Refining a nanobody against a cyanobacterial KR domain

The starting design was a 123-residue nanobody that lay against its target, a KR domain-containing protein from Cyanophyceae, using both its framework and its binding loops. All structures and outcomes here came from computer prediction, and none was measured in a laboratory.

Target sequence: MNYDIKDKTILVTGANRGIGKAIVESFIEHGATKVYAAVRQLNSVSSLVEQYGSRVVPIQVDLANPQSIVAAAQTAPDVQIVINNAGVFQAGTPLAENAIAALEFQMKINVYGLIYMAGAFAPVLKANGGGVFAQINSVASLKGFPDSATYCASKAGAMRFC

Starting nanobody: QVQLVESGGGLAKPGGSLRLSCVATGTISKIDAMGWYRQAPGKDRELVAEIDSKGKIRYADSVKGRFTISRDDAKNAVYLQMSDLKSEDTAVYYCNIYTRYRDGGDLTANPYWGQGTRVTVSS

Co-folded model of the target and the binder:
Amino acid sequence: MNYDIKDKTILVTGANRGIGKAIVESFIEHGATKVYAAVRQLNSVSSLVEQYGSRVVPIQVDLANPQSIVAAAQTAPDVQIVINNAGVFQAGTPLAENAIAALEFQMKINVYGLIYMAGAFAPVLKANGGGVFAQINSVASLKGFPDSATYCASKAGAMRFC
Amino acid sequence: QVQLVESGGGLAKPGGSLRLSCVATGTISKIDAMGWYRQAPGKDRELVAEIDSKGKIRYADSVKGRFTISRDDAKNAVYLQMSDLKSEDTAVYYCNIYTRYRDGGDLTANPYWGQGTRVTVSS
């Protein structure tokens, strides 16, 4: 499935570091009109804004806060591609004292946040003639837990979860 | 709180001209970029033109040579002069601005959108 990112407006969560930041840089350098850099703290992408100017638009998104996700969808009605990259990982074992609480927090961010992102942005993508919602998960080493992250992409008017 | 008021839309014939205006009011931080997007039914909301605080301009390929963007910082206004209009230019046109400022060490940037003004080009 090929998508040309030239002249597209993209939103990337977790845009302030790692894979998310690299995606932002790559999309702009390949001709994206604009990238919404969705982050918990807007100042975490100051260097991207300084480097790329108005092509990078910081936007507040906290995957633990559904209201921030709804507000972001209202603020970014021109989004055509959503890259949901943000996530929370905690190294540990299933026998760690707070393992259940850590898993519950990770589920809240990684699963419920994903669902809220898809629900809030699906109408935006549909209103823009369809679009792409992609989930990017990357798991660093988790002691005692298998990596369950999966990348999914879909074409116009559809969303996929793995 | 920032409000954007667009005006100047309407009906035009092919080859005709229209001038869109957008004025930002309210408590306004430093405006970094101002611009126009458009959306026809069932189509993407696409960039038409943008002008930043240093006067750098970019245009969609489909409007280069026909449209001219300008800004008036004293009025917090952005304008789009549309000439040689074509039926493909029929859309709702949205004003968009980005405020950007640094407060101490913290960067604040916010996009704002107008409600849109309709442009119809038909014979």

Numbering runs sequentially along each chain, without an antibody scheme. In the framework, Y37 hydrogen-bonded to target K34, Q39 to target A127 and N128, and D44 to target Q80, with D44 also forming a salt bridge to target K8. Nanobody R45 and W113 rested on target P77 and D78, and L47 on target T33. CDR2 met the target around T33, S54 and R55, while CDR3 stretched from the strand carrying target V57 and P58 to the helix spanning target N43 to E50.

Each step changed the current lead, the best design so far, which was replaced only when a variant outranked it.

The first step combined D32N in CDR1 with T108S in CDR3, and it ranked worse. Neither original residue had a stable contact with the target, yet the variant could not be placed reliably. The contacts did not explain this cost of removing a charge and a methyl group.

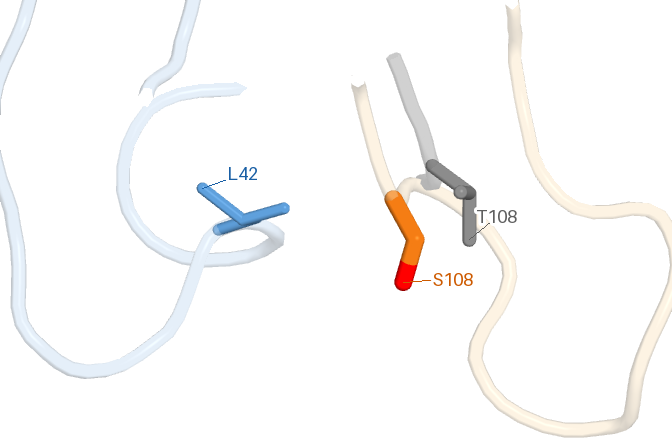
Nanobody change T108S beside target L42, with the old side chain gray, the new one orange and target residues blue. Only one of the repeated predictions is pictured each time, with dashes for its possible hydrogen bonds; the text follows the consensus of the predictions, so the two can differ.

With R58K in CDR2 and Y98F and G105A in CDR3, computed binding fell sharply, and the binding position became uncertain. R58 had hydrogen-bonded to the backbone of target T33 and lain against target R55, despite their like charges. Y98 had hydrogen-bonded to target K34 and packed against V57, while G105 only grazed target N43. Lysine lacks arginine's flat, multi-donor tip and phenylalanine lacks tyrosine's hydroxyl, so either loss could have mattered.

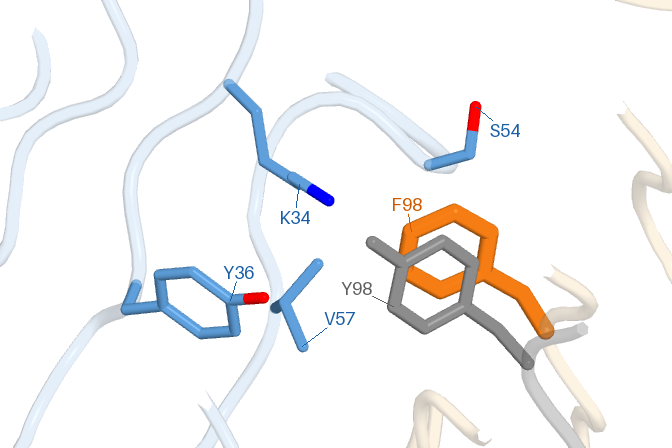
Y98F with target K34, Y36, S54 and V57.

Pairing Y98F with A109I was far inferior by the score and gave no dependable model of the complex. The hydroxyl that had reached target K34 was again missing, and a branched side chain replaced the small alanine against target P58. Both a lost bond and crowding were plausible causes.

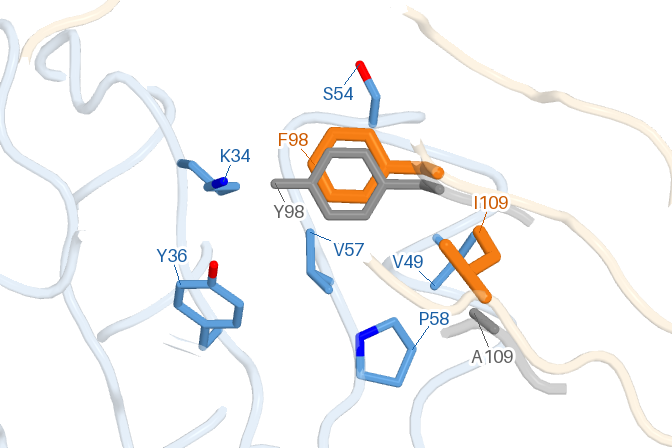
Y98F and A109I with target K34, V49, V57 and P58.

Y98D with A109V was predicted to destabilize the complex greatly, leaving its arrangement unresolved. Aspartate might seem a good partner for target K34, but it is much shorter than tyrosine and has no ring to cover V57. Valine also added bulk beside target P58.

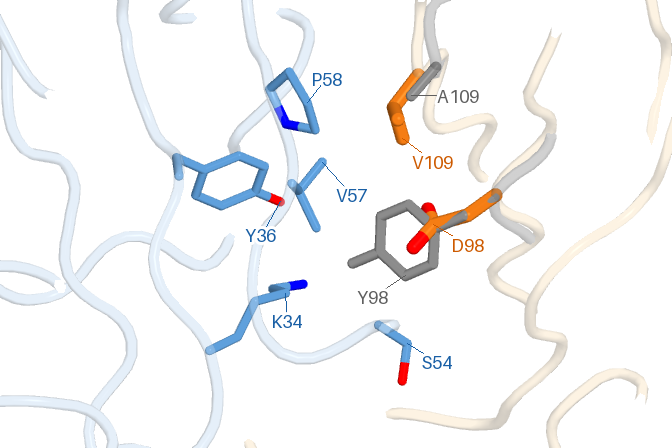
Y98D and A109V near target K34, V57 and P58, with the variant overlaid on the earlier pose.

The next step, Y98E with P111W, ranked far worse and produced no trustworthy pose. Glutamate reaches farther than aspartate but still offers no ring. In CDR3, P111 had nestled against target V57 and T75, and tryptophan may have been too large for that space.

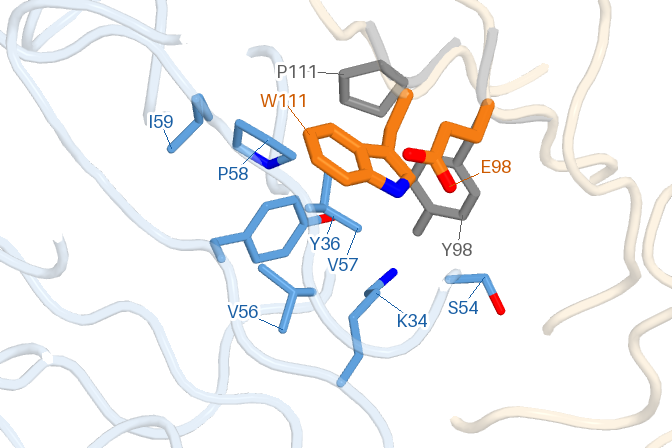
Y98E and P111W near target K34, Y36, V57 and P58, with the variant overlaid on the earlier pose.

Computed binding went up with R102H and A109M, both in CDR3, and this variant became the current lead. The flexible methionine packed against target V49, whereas alanine had touched P58. Histidine gave up the salt bridge from R102 to target E50, and nanobody R100 lost its packing on V49. The new hydrophobic contact may have outweighed these losses, and the salt bridge appeared dispensable.

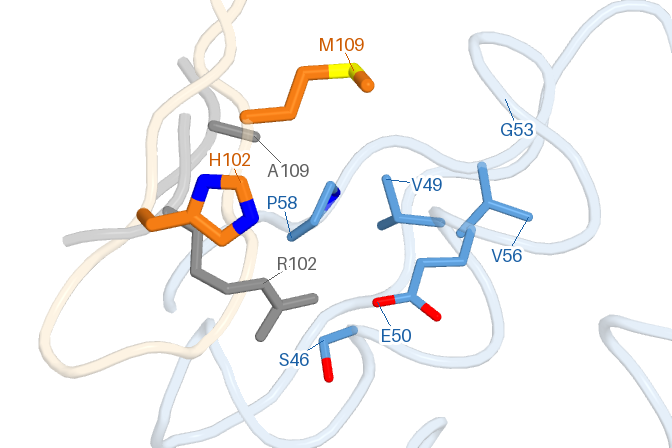
R102H and A109M with target V49, E50 and P58.

D106H with T108Y was inferior by the score. In CDR3, aspartate 106 had rested against target N43, whereas histidine hydrogen-bonded to target S46. Threonine 108 had only brushed target L42, while tyrosine packed against both L42 and N43. The added contacts did not account for the decline, a reminder that touching more of the target need not improve a design.

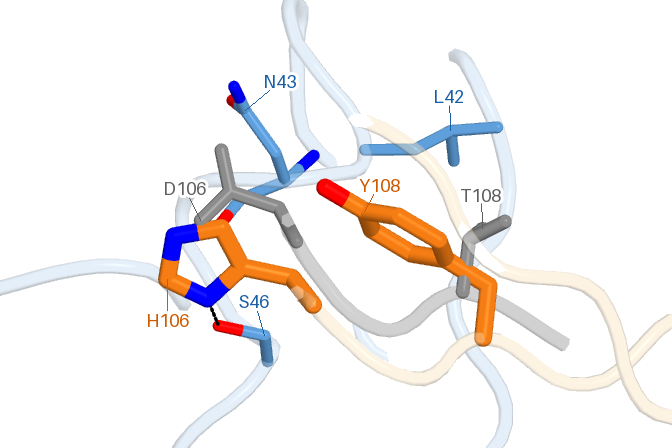
D106H and T108Y with target L42, N43 and S46.

S29G in CDR1, together with H102R and D103E in CDR3, ranked better, and all three were carried forward. Position 29 made no lasting target contact before or after, the restored arginine did not recover its salt bridge, and the longer E103 merely grazed target N43. An effect on loop shape was possible, but the contacts offered no clear explanation.

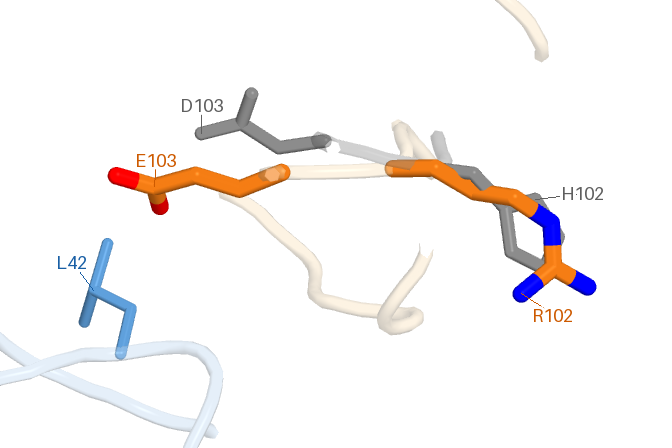
H102R and D103E with target L42.

M109A with P111L was predicted to stabilize the complex greatly and gave the new current lead. Alanine returned to target P58, giving up methionine's contact with V49. Where proline had touched target V57 and T75, leucine packed against K34, Y36 and V57. The unchanged nanobody Y98 also switched partners, losing its hydrogen bond to target K34 and gaining bonds to the backbone of G53 and V56. Replacing a rigid proline may have let CDR3 settle more closely along the target strand, although neither change was tested alone.

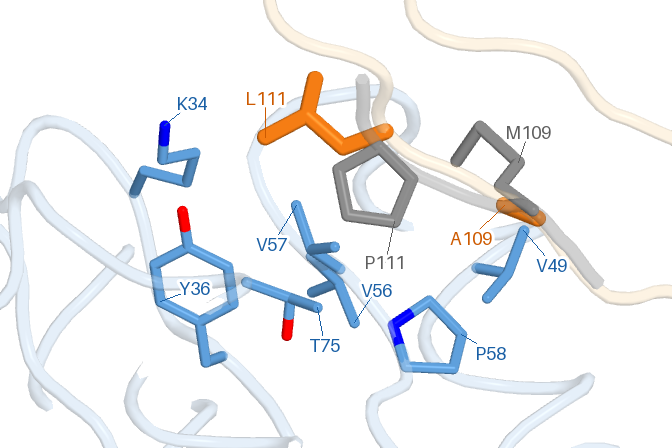
M109A and P111L with target K34, Y36, V49, V57 and P58.

R100W with L107H, both in CDR3, ranked far worse. Arginine had only skimmed target V49 and E50, while tryptophan packed against L42, S46, V49 and P58. Leucine 107 had covered target V49 and E50, but histidine lay against N43 and S46 and hydrogen-bonded to N43 through its backbone. Meanwhile, nanobody Y98 lost its bond to target G53 and its packing on G53 and V56. The new rings probably shifted the loop, and fresh contacts, including Y98 with target P58 and L111 with target T75, did not compensate.

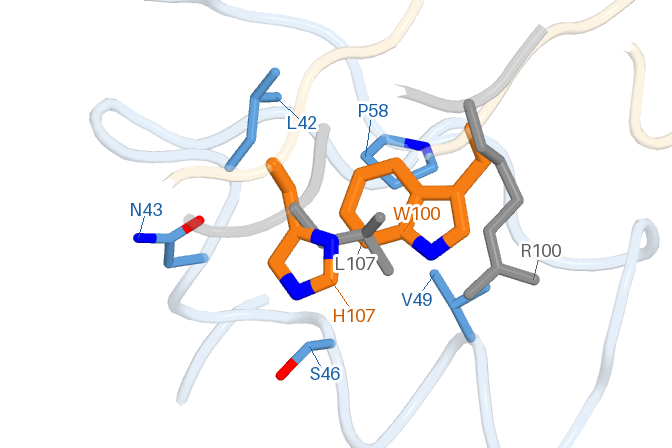
R100W and L107H with target L42, N43, S46, V49 and P58, the old binder overlaid on the new pose.

T108V with L111A left computed binding essentially unchanged, so the current lead stayed. Valine packed against target N43, which threonine had only brushed, while alanine kept just a faint contact with target V57. Elsewhere, nanobody R102 regained its salt bridge to target E50 and A109 picked up target V49. These gains may have offset the lost packing, and leucine was evidently not essential at 111.

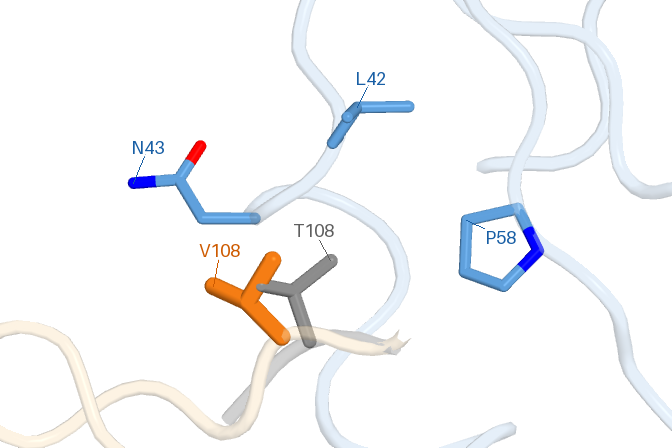
T108V with target L42, N43 and P58.

Changing the same positions with T108D and L111D sent computed binding steeply down, and no convincing pose emerged. Threonine had lain lightly against target L42, N43, V49 and P58, and leucine had covered K34, Y36 and V57. Both surroundings are largely nonpolar, so stripping water from two carboxylates was probably costly, even with a lysine nearby.

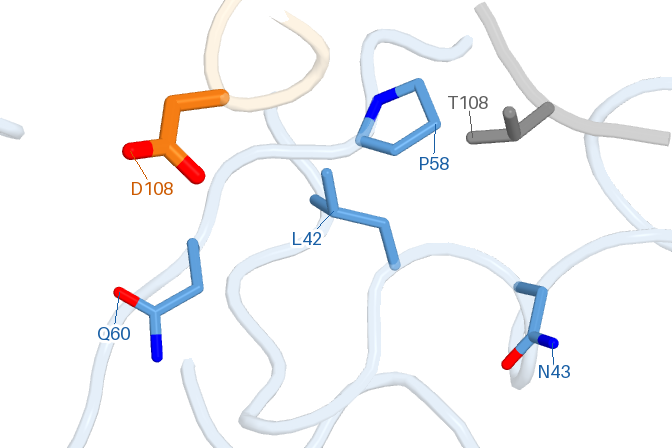
T108D near target L42, N43, P58 and Q60, with the variant overlaid on the earlier pose.

E50N in CDR2 with T108I was far inferior by the score, and the nanobody's placement was uncertain. Nanobody E50 had hydrogen-bonded to target S54, which the shorter, neutral asparagine might not reach. Since the similar valine had been tolerated at 108, suspicion fell more on E50N, though isoleucine's extra bulk could not be excluded.

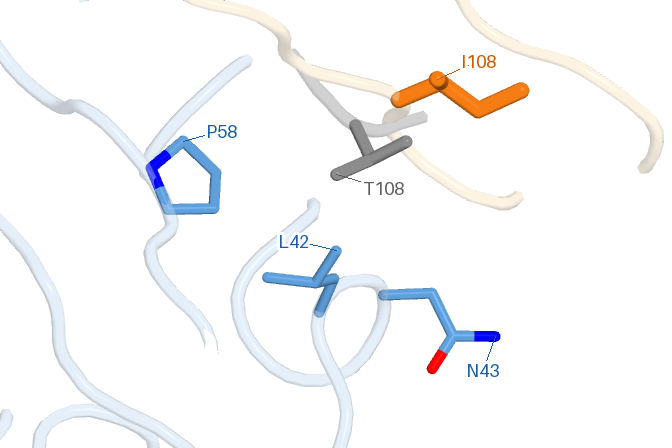
T108I near target L42, N43 and P58, with the variant overlaid on the earlier pose.

Together, D32M, R58Q and D106S were predicted to destabilize the complex severely, with no reliable binding position. D32 had only grazed target S54, but R58 had engaged target T33 and R55, and D106 had hydrogen-bonded to and packed against target N43. Removing the positive charge beside R55 brought no evident benefit, perhaps because the shorter glutamine and serine could not keep those contacts.

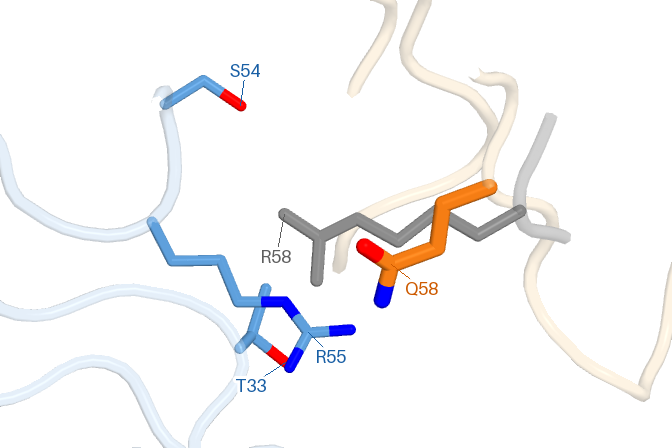
R58Q with target T33, S54 and R55.

The combination of E50Q, R58S and L107N ranked far worse and likewise lacked a credible pose. It altered both CDR2 residues that had hydrogen-bonded to target S54 and T33, and put a polar amide where leucine had covered target V49. Any of the three could have been responsible.

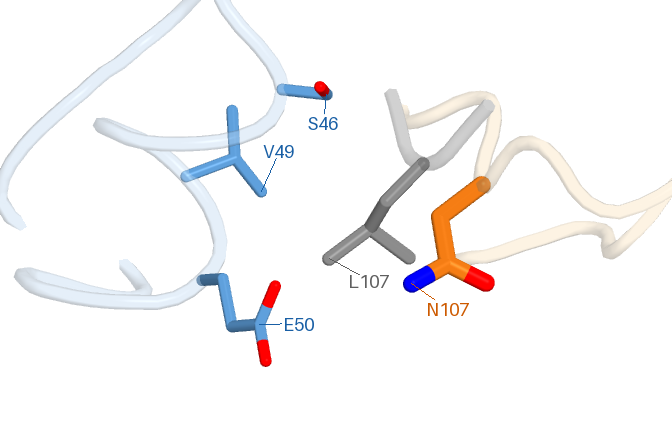
L107N near target S46, V49 and E50, with the variant overlaid on the earlier pose.

Computed binding dropped heavily with Y98E and D106Y, and the complex could not be modelled with confidence. Y98 had been packing along target G53, S54, V56 and V57 and hydrogen-bonding to the backbone there. Glutamate can neither supply that ring nor normally donate a hydrogen bond, while tyrosine at 106 replaced the compact partner of target N43.

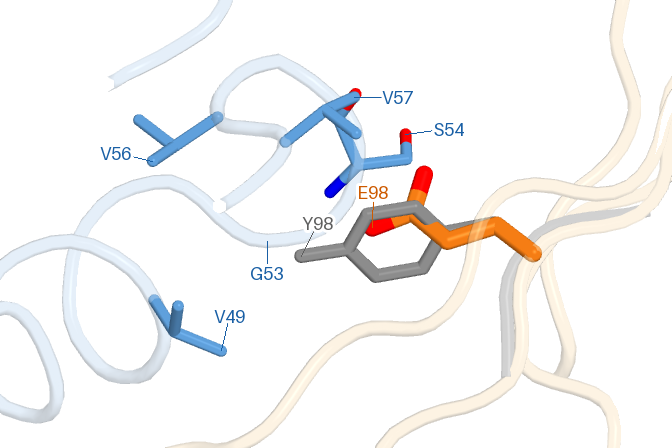
Y98E near target G53, S54, V56 and V57, with the variant overlaid on the earlier pose.

The best design overall was the lead established by M109A and P111L. It ranked far better than the start and had a confidently predicted interface. Because positions 102 and 109 had reverted, it differed only by S29G, D103E and P111L.

Final nanobody: QVQLVESGGGLAKPGGSLRLSCVATGTIGKIDAMGWYRQAPGKDRELVAEIDSKGKIRYADSVKGRFTISRDDAKNAVYLQMSDLKSEDTAVYYCNIYTRYREGGDLTANLYWGQGTRVTVSS

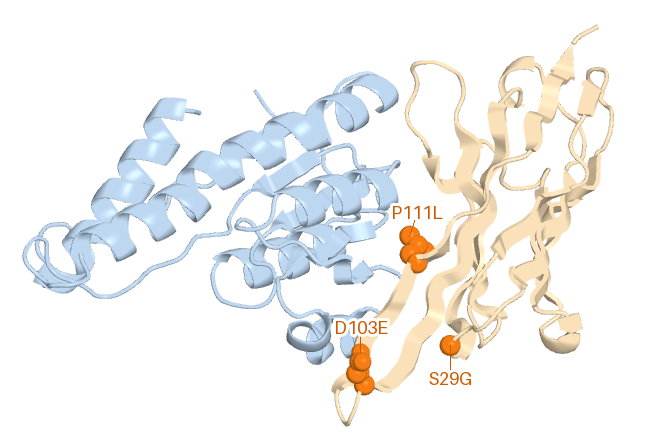
The final complex, with the target pale blue, the nanobody pale orange and side chains that differ from the start as orange spheres.

For this target, the predictions favor a nanobody with tyrosine at 98, its ring and hydroxyl engaging the target's G53 to V57 stretch. They favor nonpolar CDR3 residues around it: leucine at 107 on target V49, alanine at 109 on P58, and leucine at 111 against K34, Y36 and V57, where alanine was also tolerated alongside T108V. Polar contacts come from nanobody E50 to target S54, R58 to the T33 backbone and D106 to N43. Every variant replacing Y98, E50, R58, D106 or L107 ranked lower, though always with other changes present. Framework Y37, Q39, D44, R45, L47 and W113 supply the remaining contacts and were never varied.

The predictions argue against acidic residues at 98, 108 and 111, and against new bulky rings in CDR3, even when these add contacts. What they favor is a loop that fits closely while preserving the hydrogen bonds around it.